A lone arginine stands out in a site made mostly of loops, where it shares the surface with threonines, glutamines and a cluster of aliphatic side chains. The site belongs to a type I restriction modification DNA specificity domain-containing protein from Opitutae, and the binder is a 118-residue nanobody.

Target sequence: MAGRYKAYPEYKDSEVGWLGAIPSLWRVTALKRLCCLRTGLTPPTSNQSHYSDEETDFPWFRPEDLTEELKDSRASKYLTEAGWSMMRPVPSDSVLICCIGTIGKAGYVSCEAVTNQQITAATFRENSRYYFYVVLAARSELNESATGNVLKILNSERLGGVYFPIPPLPEQKQIARFLDHETGKIDVRDWEPAEKGEE

Starting binder: QVQLVETGGGLVQAGGSLRLSCATSGFTFDNYIFGWYRQAPGKERELVASIVDEDFAAYADSVKGRFTISRDNAKNTISLEMNSLKPDDTAVYYCNIMSAADPRLQNWGQGTQVTVSS

This is the structural model for those sequences.
């Protein structure tokens, strides 16, 4: 059934520089329309009762914890329930994006999490695993959208204004599943459907 | 009321060292980005060092390896250790805070003069 997995019949200029041409059926929109964005914070360090020396159910992420090579990032620091109660957690299946300093460094979490102020969490309405790979592919664009030369900052307004592709949801799932198995060497902008019927 | 007060400026010979300090009050310390800016006569104000938390600081190329920024959250102070000073480091140095949540929200100290003689 090789013919059933043909590439898209038509492509269009997305009019978005970092995306180039995309399949005609795909849409594009600003990131802020695809997800909720939430920037973290640091609980007052003068009150160590917020912080735990041991692993708890209250992971607190910093940019050093983010990894693109593992399926999930893991926190190296944890909060107490008291520290956690000061925070606004993001749900499981969120994408954590460094927006102060190392712009575009990203990680995926499969747990409820909070972050420090350098990280903005994106919780997507559709396939978050697919959009994690899109964030990785967007790194150069995120850096170009950042401001500053000594310290780079990508504030939530600028981050939310970056345009992202919207494939149909089944394709999002297929691309994410494929990239999870192929170690992420394939740019989502260049991905072509090769296998249909795998749902 | 947010207040920033710089101290530690002065005259020093080239190759010397100074430590600037910025005392802060009127806000919660942990979620601000702190910076030291400088402005030489006839030049625009430039950021020379910035610190986000105890584990992340960034420096202008002209001061890397010579300047060290640090923050002491218990004392509500930001410091700039300046070593191997050069005449080109002569400027008024300003402490700055910036909200991580809204970078447009900033406050400035009044500045402290650093003069490096050849």
């Amino acid at each position: 059934m090789a013919g059933r997995y043909k590439a898209y019949p038509e492509y269009k200029d997305s009019e978005v520089g970092w995306l180039g041409a995309i399949p005609s059926l795909w849409r594009v929109t600003a990131l802020k329309r695809l997800c909720c964005l939430r920037t973290g914070l640091t609980p007052p360090t003068s009150n160590q009762s917020h912080y735990s020396d041991e692993e708890t159910d209250f992971p607190w992420f910093r940019p050093e914890d983010l990894t693109e090579e593992l399926k999930d990032s893991r926190a190296s620091k944890y909060l107490t329930e008291a520290g956690w109660s000061m925070m606004r957690p993001v749900p499981s299946d969120s994408v954590l994006i460094c927006c102060i300093g190392t712009i575009g460094k990203a990680g995926y979490v499969s747990c409820e999490a909070v972050t420090n102020q350098q990280i903005t969490a994106a919780t997507f309405r559709e396939n978050s695993r697919y959009y994690f790979y899109v964030v990785l592919a967007a790194r150069s664009e995120l850096n170009e959208s950042a401001t500053g030369n000594v310290l780079k900052i990508l504030n939530s307004e600028r981050l939310g204004g970056v345009y992202f592709p919207i494939p149909p949801l089944p394709e999002q799932k297929q691309i994410a599943r494929f990239l999870d198995h192929e170690t992420g060497k394939i740019d989502v902008r260049d991905w072509e459907p090769a296998e249909k019927g795998e749902e | 009321q947010v207040q920033l007060v710089e101290t530690g400026g002065g005259l020093v010979q080239a190759g010397g060292s100074l430590r600037l300090s910025c005392a802060t009050s009127g806000f919660t310390f942990d979620n601000y980005i702190f910076g030291w800016y400088r402005q030489a006569p006839g030049k625009e104000r430039e950021l020379v060092a910035s610190i986000v938390d105890e584990d992340f600081a960034a420096y202008a190329d002209s001061v890397k390896g010579r300047f060290t920024i640090s923050r002491d959250n218990a004392k509500n102070t930001i410091s700039l250790e300046m070593n191997s000073l050069k005449p080109d480091d002569t400027a008024v140095y300003y402490c700055n805070i910036m909200s991580a949540a809204d970078p447009r929200l900033q406050n400035w100290g009044q500045g402290t003069q650093v003069t490096v003689s050849s």

All structures and binding effects here are computed, not measured. Numbering runs sequentially along each chain, without an antibody scheme.

That arginine, target Arg62, begins in a salt bridge with binder Asp55. The binder's CDR1 meets the target loop from Leu41 to Thr45, while CDR2 lies against target Ile100, Val150 and Leu151. Each variant is built on and compared with the reference, the best binder so far.

## Variant 1

What's the binding verdict on D30S/F34L? Unfavorable: predicted binding is far weaker. In CDR1, Asp30 hydrogen-bonds to the side chain and backbone of target Thr45, which a shorter, uncharged serine may struggle to match. Binder Phe34 has no lasting target contact but could support the fold. The variant cannot be placed reliably, so either mutation may be responsible.

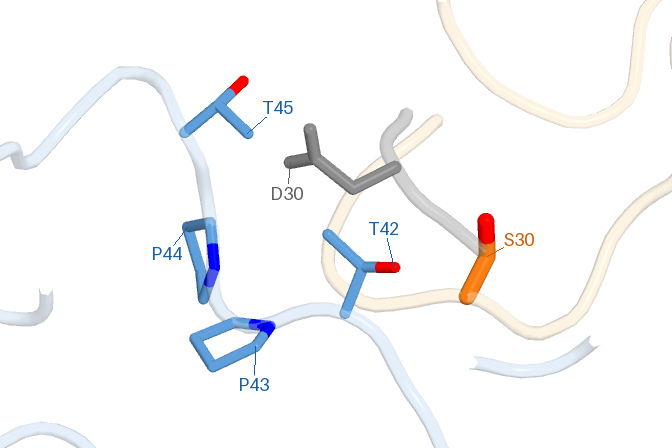
D30S overlaid on the earlier pose, with the old side chain gray, the new one orange, and target Thr42 to Thr45 blue. Each close-up shows one of several predicted models, with close polar atoms joined by dashes; a bond that most other predictions lack is treated as absent in the text.

## Variant 2

Does I33Y/Y59H give better affinity than the reference has? No, much poorer predicted affinity. Ile33 in CDR1 rests against target Ile100 and Leu151, whereas Tyr59 in CDR2 only grazes target Val150. No dependable binding geometry emerges, but a bulky tyrosine plausibly crowds the aliphatic surface that isoleucine fits.

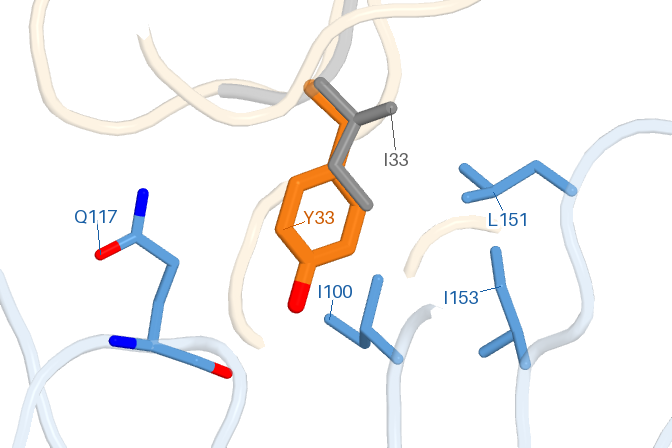
I33Y overlaid on the earlier pose, beside target Ile100, Leu151 and Ile153.

## Variant 3

Rank D30L/N31W against the reference: which binds more strongly? The reference, by a wide predicted margin. Binder Asp30 and Asn31 hydrogen-bond to target Thr45 and Thr42, respectively. Larger hydrophobic replacements probably sacrifice that polar fit, although their own contacts remain uncertain.

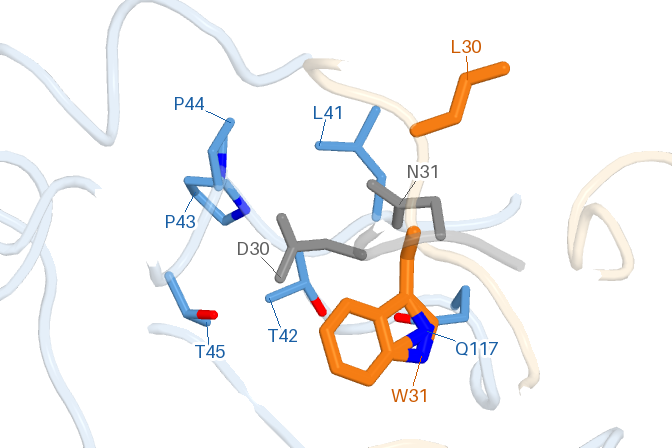
D30L/N31W with target Leu41 to Thr45 and Gln117.

## Variant 4

How does D55Q/A58L alter recognition of the target? Predicted recognition worsens sharply, leaving no trustworthy placement. In CDR2, glutamine removes the charge that pairs Asp55 with target Arg62. Leucine may also overfill the space where binder Ala58 meets target Val150 and Leu151. The two effects cannot be separated.

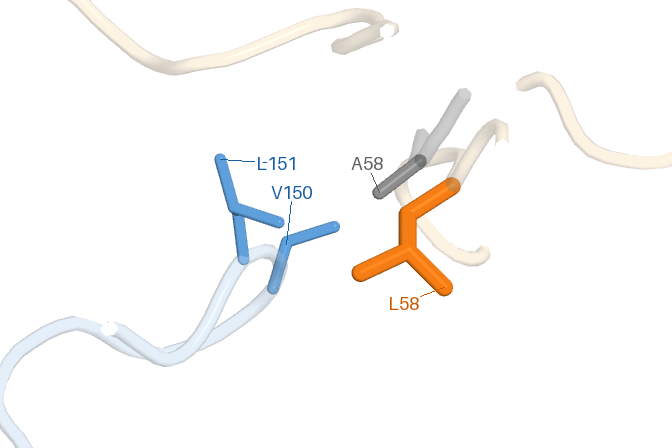
A58L beside target Val150 and Leu151.

## Variant 5

What's the verdict on I33V/S50N/Y59R? Unfavorable: computed binding is much weaker. Binder Ile33 and Ser50 both lean on target Leu151, and binder Tyr59 skims target Val150. The new contacts are unresolved, but trimming a hydrophobic side chain while adding an amide and a charge may suit this nonpolar patch poorly.

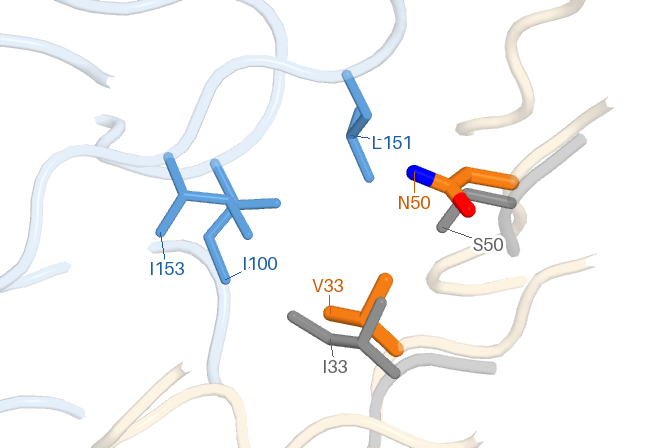
I33V/S50N with target Ile100, Leu151 and Ile153.

## Variant 6

Does V52L/A58V improve on the reference's affinity? Yes, predicted affinity is better, and this becomes the reference. In CDR2, Leu52 gives up valine's contacts with target Ile100 and Leu151, keeps target Gln118 and adds target Gln117. Binder Val58 retains alanine's partners, target Val150 and Leu151.

Neighbors adjust too: binder Phe56 gains target Ile100 and Gln118, and framework Leu47 reaches target Leu151 as binder Ser50 eases away. Modest extra bulk seems to improve the overall fit, though neither mutation is tested alone.

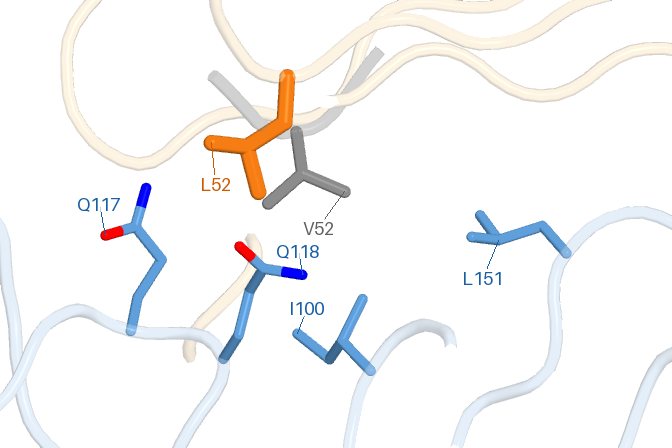
V52L among target Ile100, Gln117, Gln118 and Leu151.

## Variant 7

Which binds more strongly, T28D/M98R/A101Q or the reference? Neither; they look equivalent in the model, so the reference stays. In CDR3, Gln101 reaches target Thr39 and hydrogen-bonds to the backbone of target Gly40, where alanine has no stable partner. However, binder Arg98 only brushes target Ile153, against which methionine sits firmly, and binder Ile33 loses target Leu151. Binder Asp28 scarcely reaches target Pro44. Gains and losses may cancel.

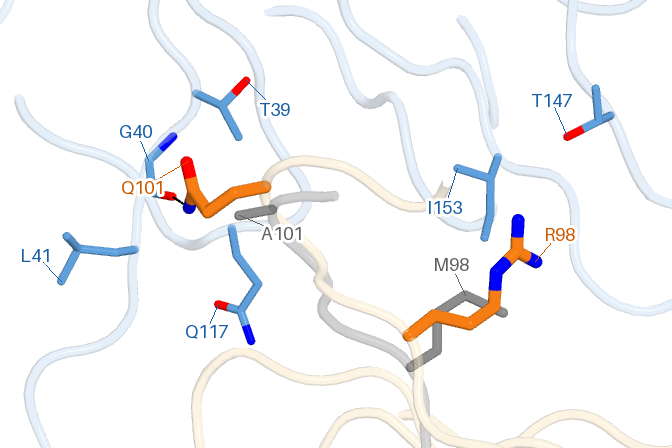
M98R/A101Q with target Thr39, Gly40 and Ile153.

## Variant 8

How does S50L/A100Y change recognition? It becomes far worse in the prediction. In the reference, binder Ser50 lies at the edge of target Leu151, and binder Ala100 sits against target Gln117. The variant docks differently, putting Leu50 on target Glu182 and Tyr100 on target Ala137. This suggests that the original arrangement lacks room for one or both larger side chains.

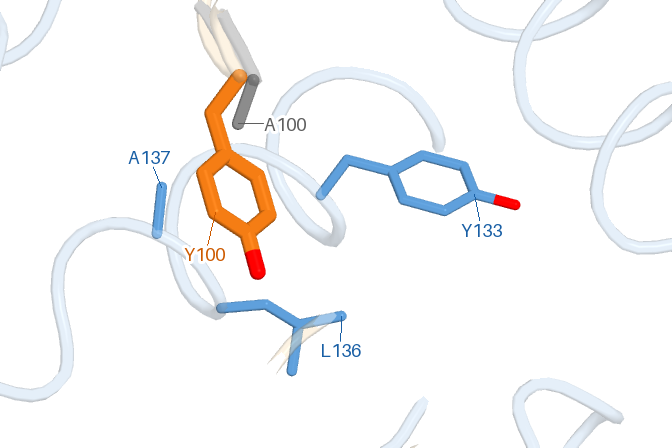
A100Y near target Tyr133, Leu136 and Ala137, with the old binder overlaid on the new pose.

## Variant 9

What's the binding verdict on N31D/D55Q/R104E? Unfavorable: expected binding is far weaker, and the binder shifts. Its Asp31 still meets target Leu41 but loses the backbone hydrogen bond to target Thr42, perhaps because aspartate lacks asparagine's donor group. Binder Gln55 forfeits the salt bridge to target Arg62, though it also removes a negative charge near target Glu64. Binder position 104 has no consistent partner before or after, so the lost polar contacts are the likelier cause.

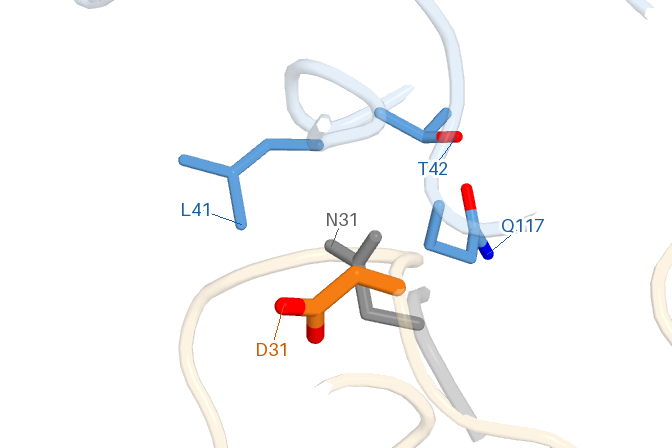
N31D beside target Leu41, Thr42 and Gln117.

## Variant 10

Does D53S/A57T/A101Q give better affinity than the reference has? Yes, computed affinity improves, and all three mutations carry forward. Binder Gln101 again meets target Thr39 and bonds to the backbone of target Gly40. Binder Pro103 gains target Asn155, and binder Asp30 regains target Thr42 and Gln117. CDR2 positions 53 and 57 hold no lasting contact in either design.

Glutamine's long, polar side chain is an appealing explanation, but the same contacts bring no net gain in variant 7, so the accompanying mutations probably matter.

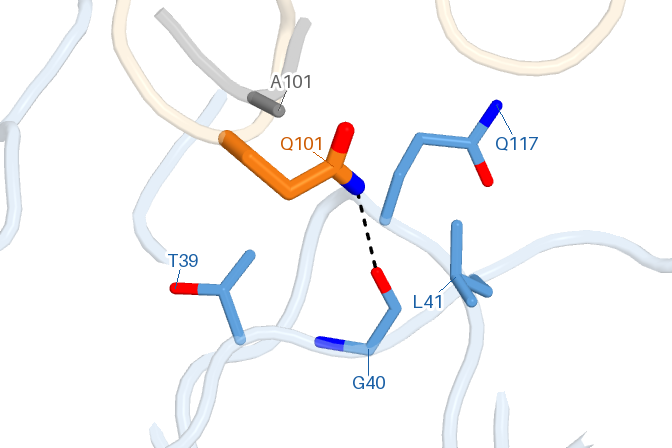
A101Q with target Thr39, Gly40, Leu41 and Gln117.

## Variant 11

Rank M98R/Q106E against the reference: which is stronger? Neither; predicted binding is about equal, and the reference stands. Binder Arg98 loosens methionine's contact with target Ile153, and binder Ile33 slips off target Ile100 and Leu151. Binder Phe56 picks up target Gln118, possibly compensating. CDR3 position 106 stays unengaged.

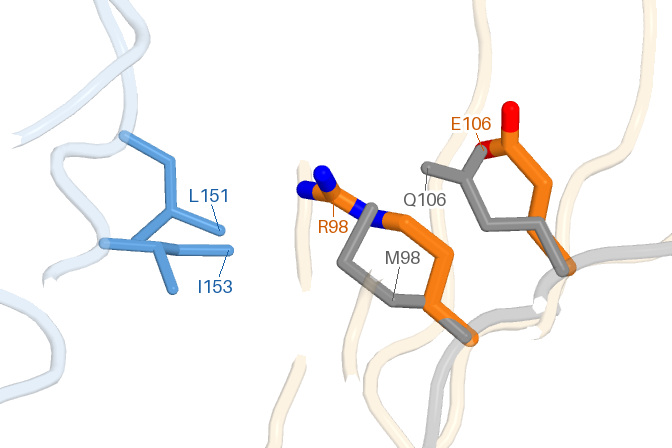
M98R/Q106E with target Leu151 and Ile153.

## Variant 12

How does F56H/Y59F alter the way the binder recognizes the target? Modelled recognition worsens greatly. Binder Phe56 covers target Ile100, Gly101 and Leu151, whereas histidine leaves them and hydrogen-bonds to target Gln118. Binder position 59 skims target Val150 with either ring. The likely lesson is that a new hydrogen bond need not repay lost hydrophobic burial, although F56H is not isolated.

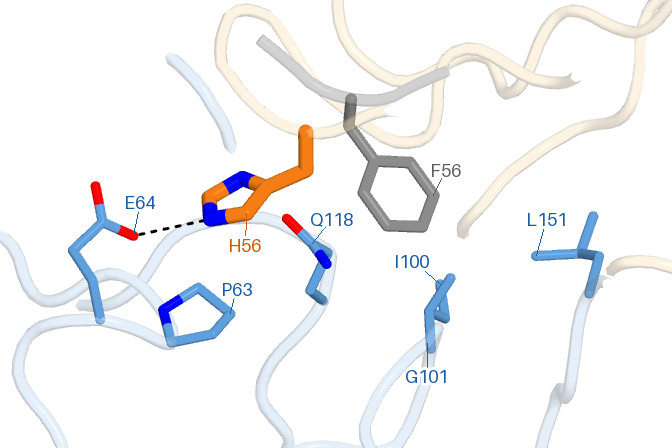
F56H among target Ile100, Gly101, Gln118 and Leu151.

## Variant 13

What's the verdict on L52V/Q101G/Q106E? Unfavorable: predicted binding falls steeply. Lacking a side chain, binder Gly101 loses the bond to target Gly40 and hardly reaches target Thr39. Binder Val52 returns to target Ile100 and Leu151, while binder Phe56 loses both. Q106E makes no stable contact and is tolerated in variant 11, which points toward the other two mutations.

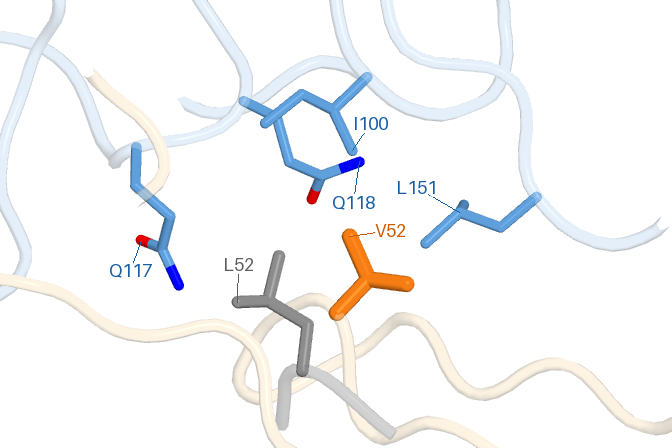
L52V among target Ile100, Gln117, Gln118 and Leu151.

## Variant 14

Does M98R/R104G raise affinity above the reference's? No, predicted affinity is about equal, and neither mutation is kept. Binder Arg98 again sits loosely by target Ile153, and binder Ile33 loses its hydrophobic partners. Glycine also removes the salt bridge that binder Arg104 makes with target Glu157 in this reference. That pair may contribute little, as is common for solvent-exposed charges.

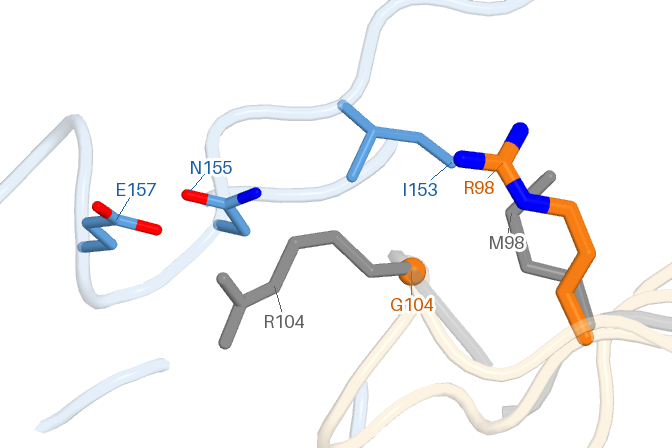
M98R/R104G with target Ile153, Asn155 and Glu157.

## Variant 15

Which binds more strongly, T28D/F34K or the reference? The variant appears stronger in the model and becomes the reference. Neither original CDR1 residue engages the target consistently; afterward, Asp28 just grazes target Leu41 and Lys34 remains unengaged. Hydrogen bonds appear from binder Asn31 to target Gln117 and from framework Asn73 to target Thr45, while binder Asp30 loses target Pro44 and binder Met98 loses target Ile153. CDR1 may settle differently, but the mutated residues' own contacts do not explain the gain.

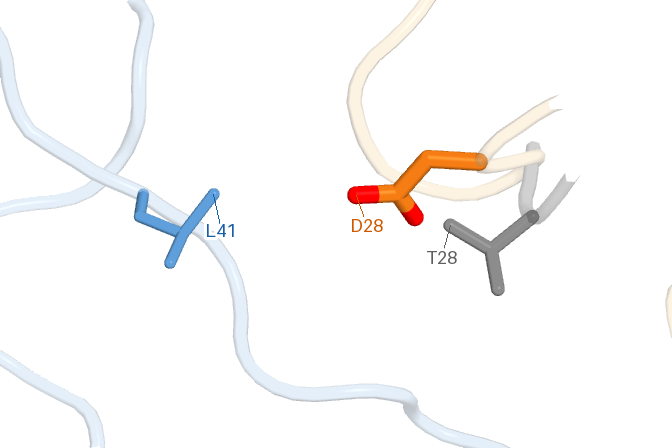
T28D beside target Leu41.

## Variant 16

How does N31Q/Y59W/A100L affect recognition? Predicted recognition deteriorates severely, with no credible docking. Binder Asn31 hydrogen-bonds to target Thr42 and Gln117, binder Ala100 abuts that same glutamine, and binder Tyr59 borders target Val150. Every replacement is larger, so crowding or a misplaced amide could be responsible.

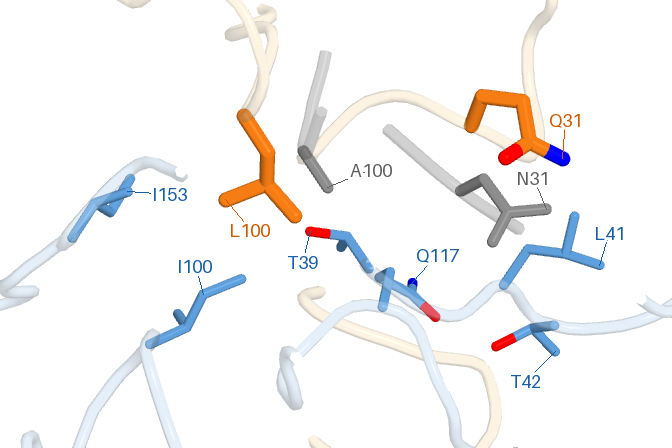
N31Q/A100L with target Leu41, Thr42 and Gln117.

## What the target wants

The best design is variant 15, which carries T28D/F34K/V52L/D53S/A57T/A58V/A101Q. It is predicted to bind far better than the starting binder, through a confidently modelled interface.

Final binder: QVQLVETGGGLVQAGGSLRLSCATSGFDFDNYIKGWYRQAPGKERELVASILSEDFTVYADSVKGRFTISRDNAKNTISLEMNSLKPDDTAVYYCNIMSAQDPRLQNWGQGTQVTVSS

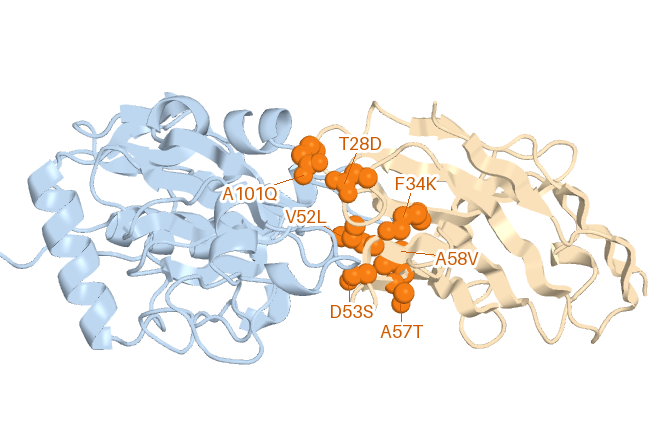
The final complex, with the target pale blue, the binder pale orange and side chains that differ from the start as orange spheres.

Along the target loop from Thr39 to Thr45, the predictions favor polar side chains of suitable length: binder Asp30 and Asn73 at target Thr45, binder Asn31 at target Thr42, and binder Gln101 at the backbone of target Gly40. They also favor keeping binder Asp55 negatively charged opposite target Arg62.

Over target Ile100, Val150 and Leu151, they favor a hydrophobic cover of binder Ile33, Leu47, Phe56 and Val58. Nearby, binder Leu52 and the small Ala100 fit against target Gln117, and binder Pro103 rests on target Ile153 and Asn155. Binder positions 98, 104 and 106 appear more forgiving.

The predictions disfavor variants that disrupt the polar pair at binder positions 30 and 31, neutralize 55, make 56 polar, or add bulk at 33, 50 or 100. At binder position 58, valine belongs to an improved variant and leucine to a much poorer one. Because every variant combines mutations, these preferences for individual positions remain inferences.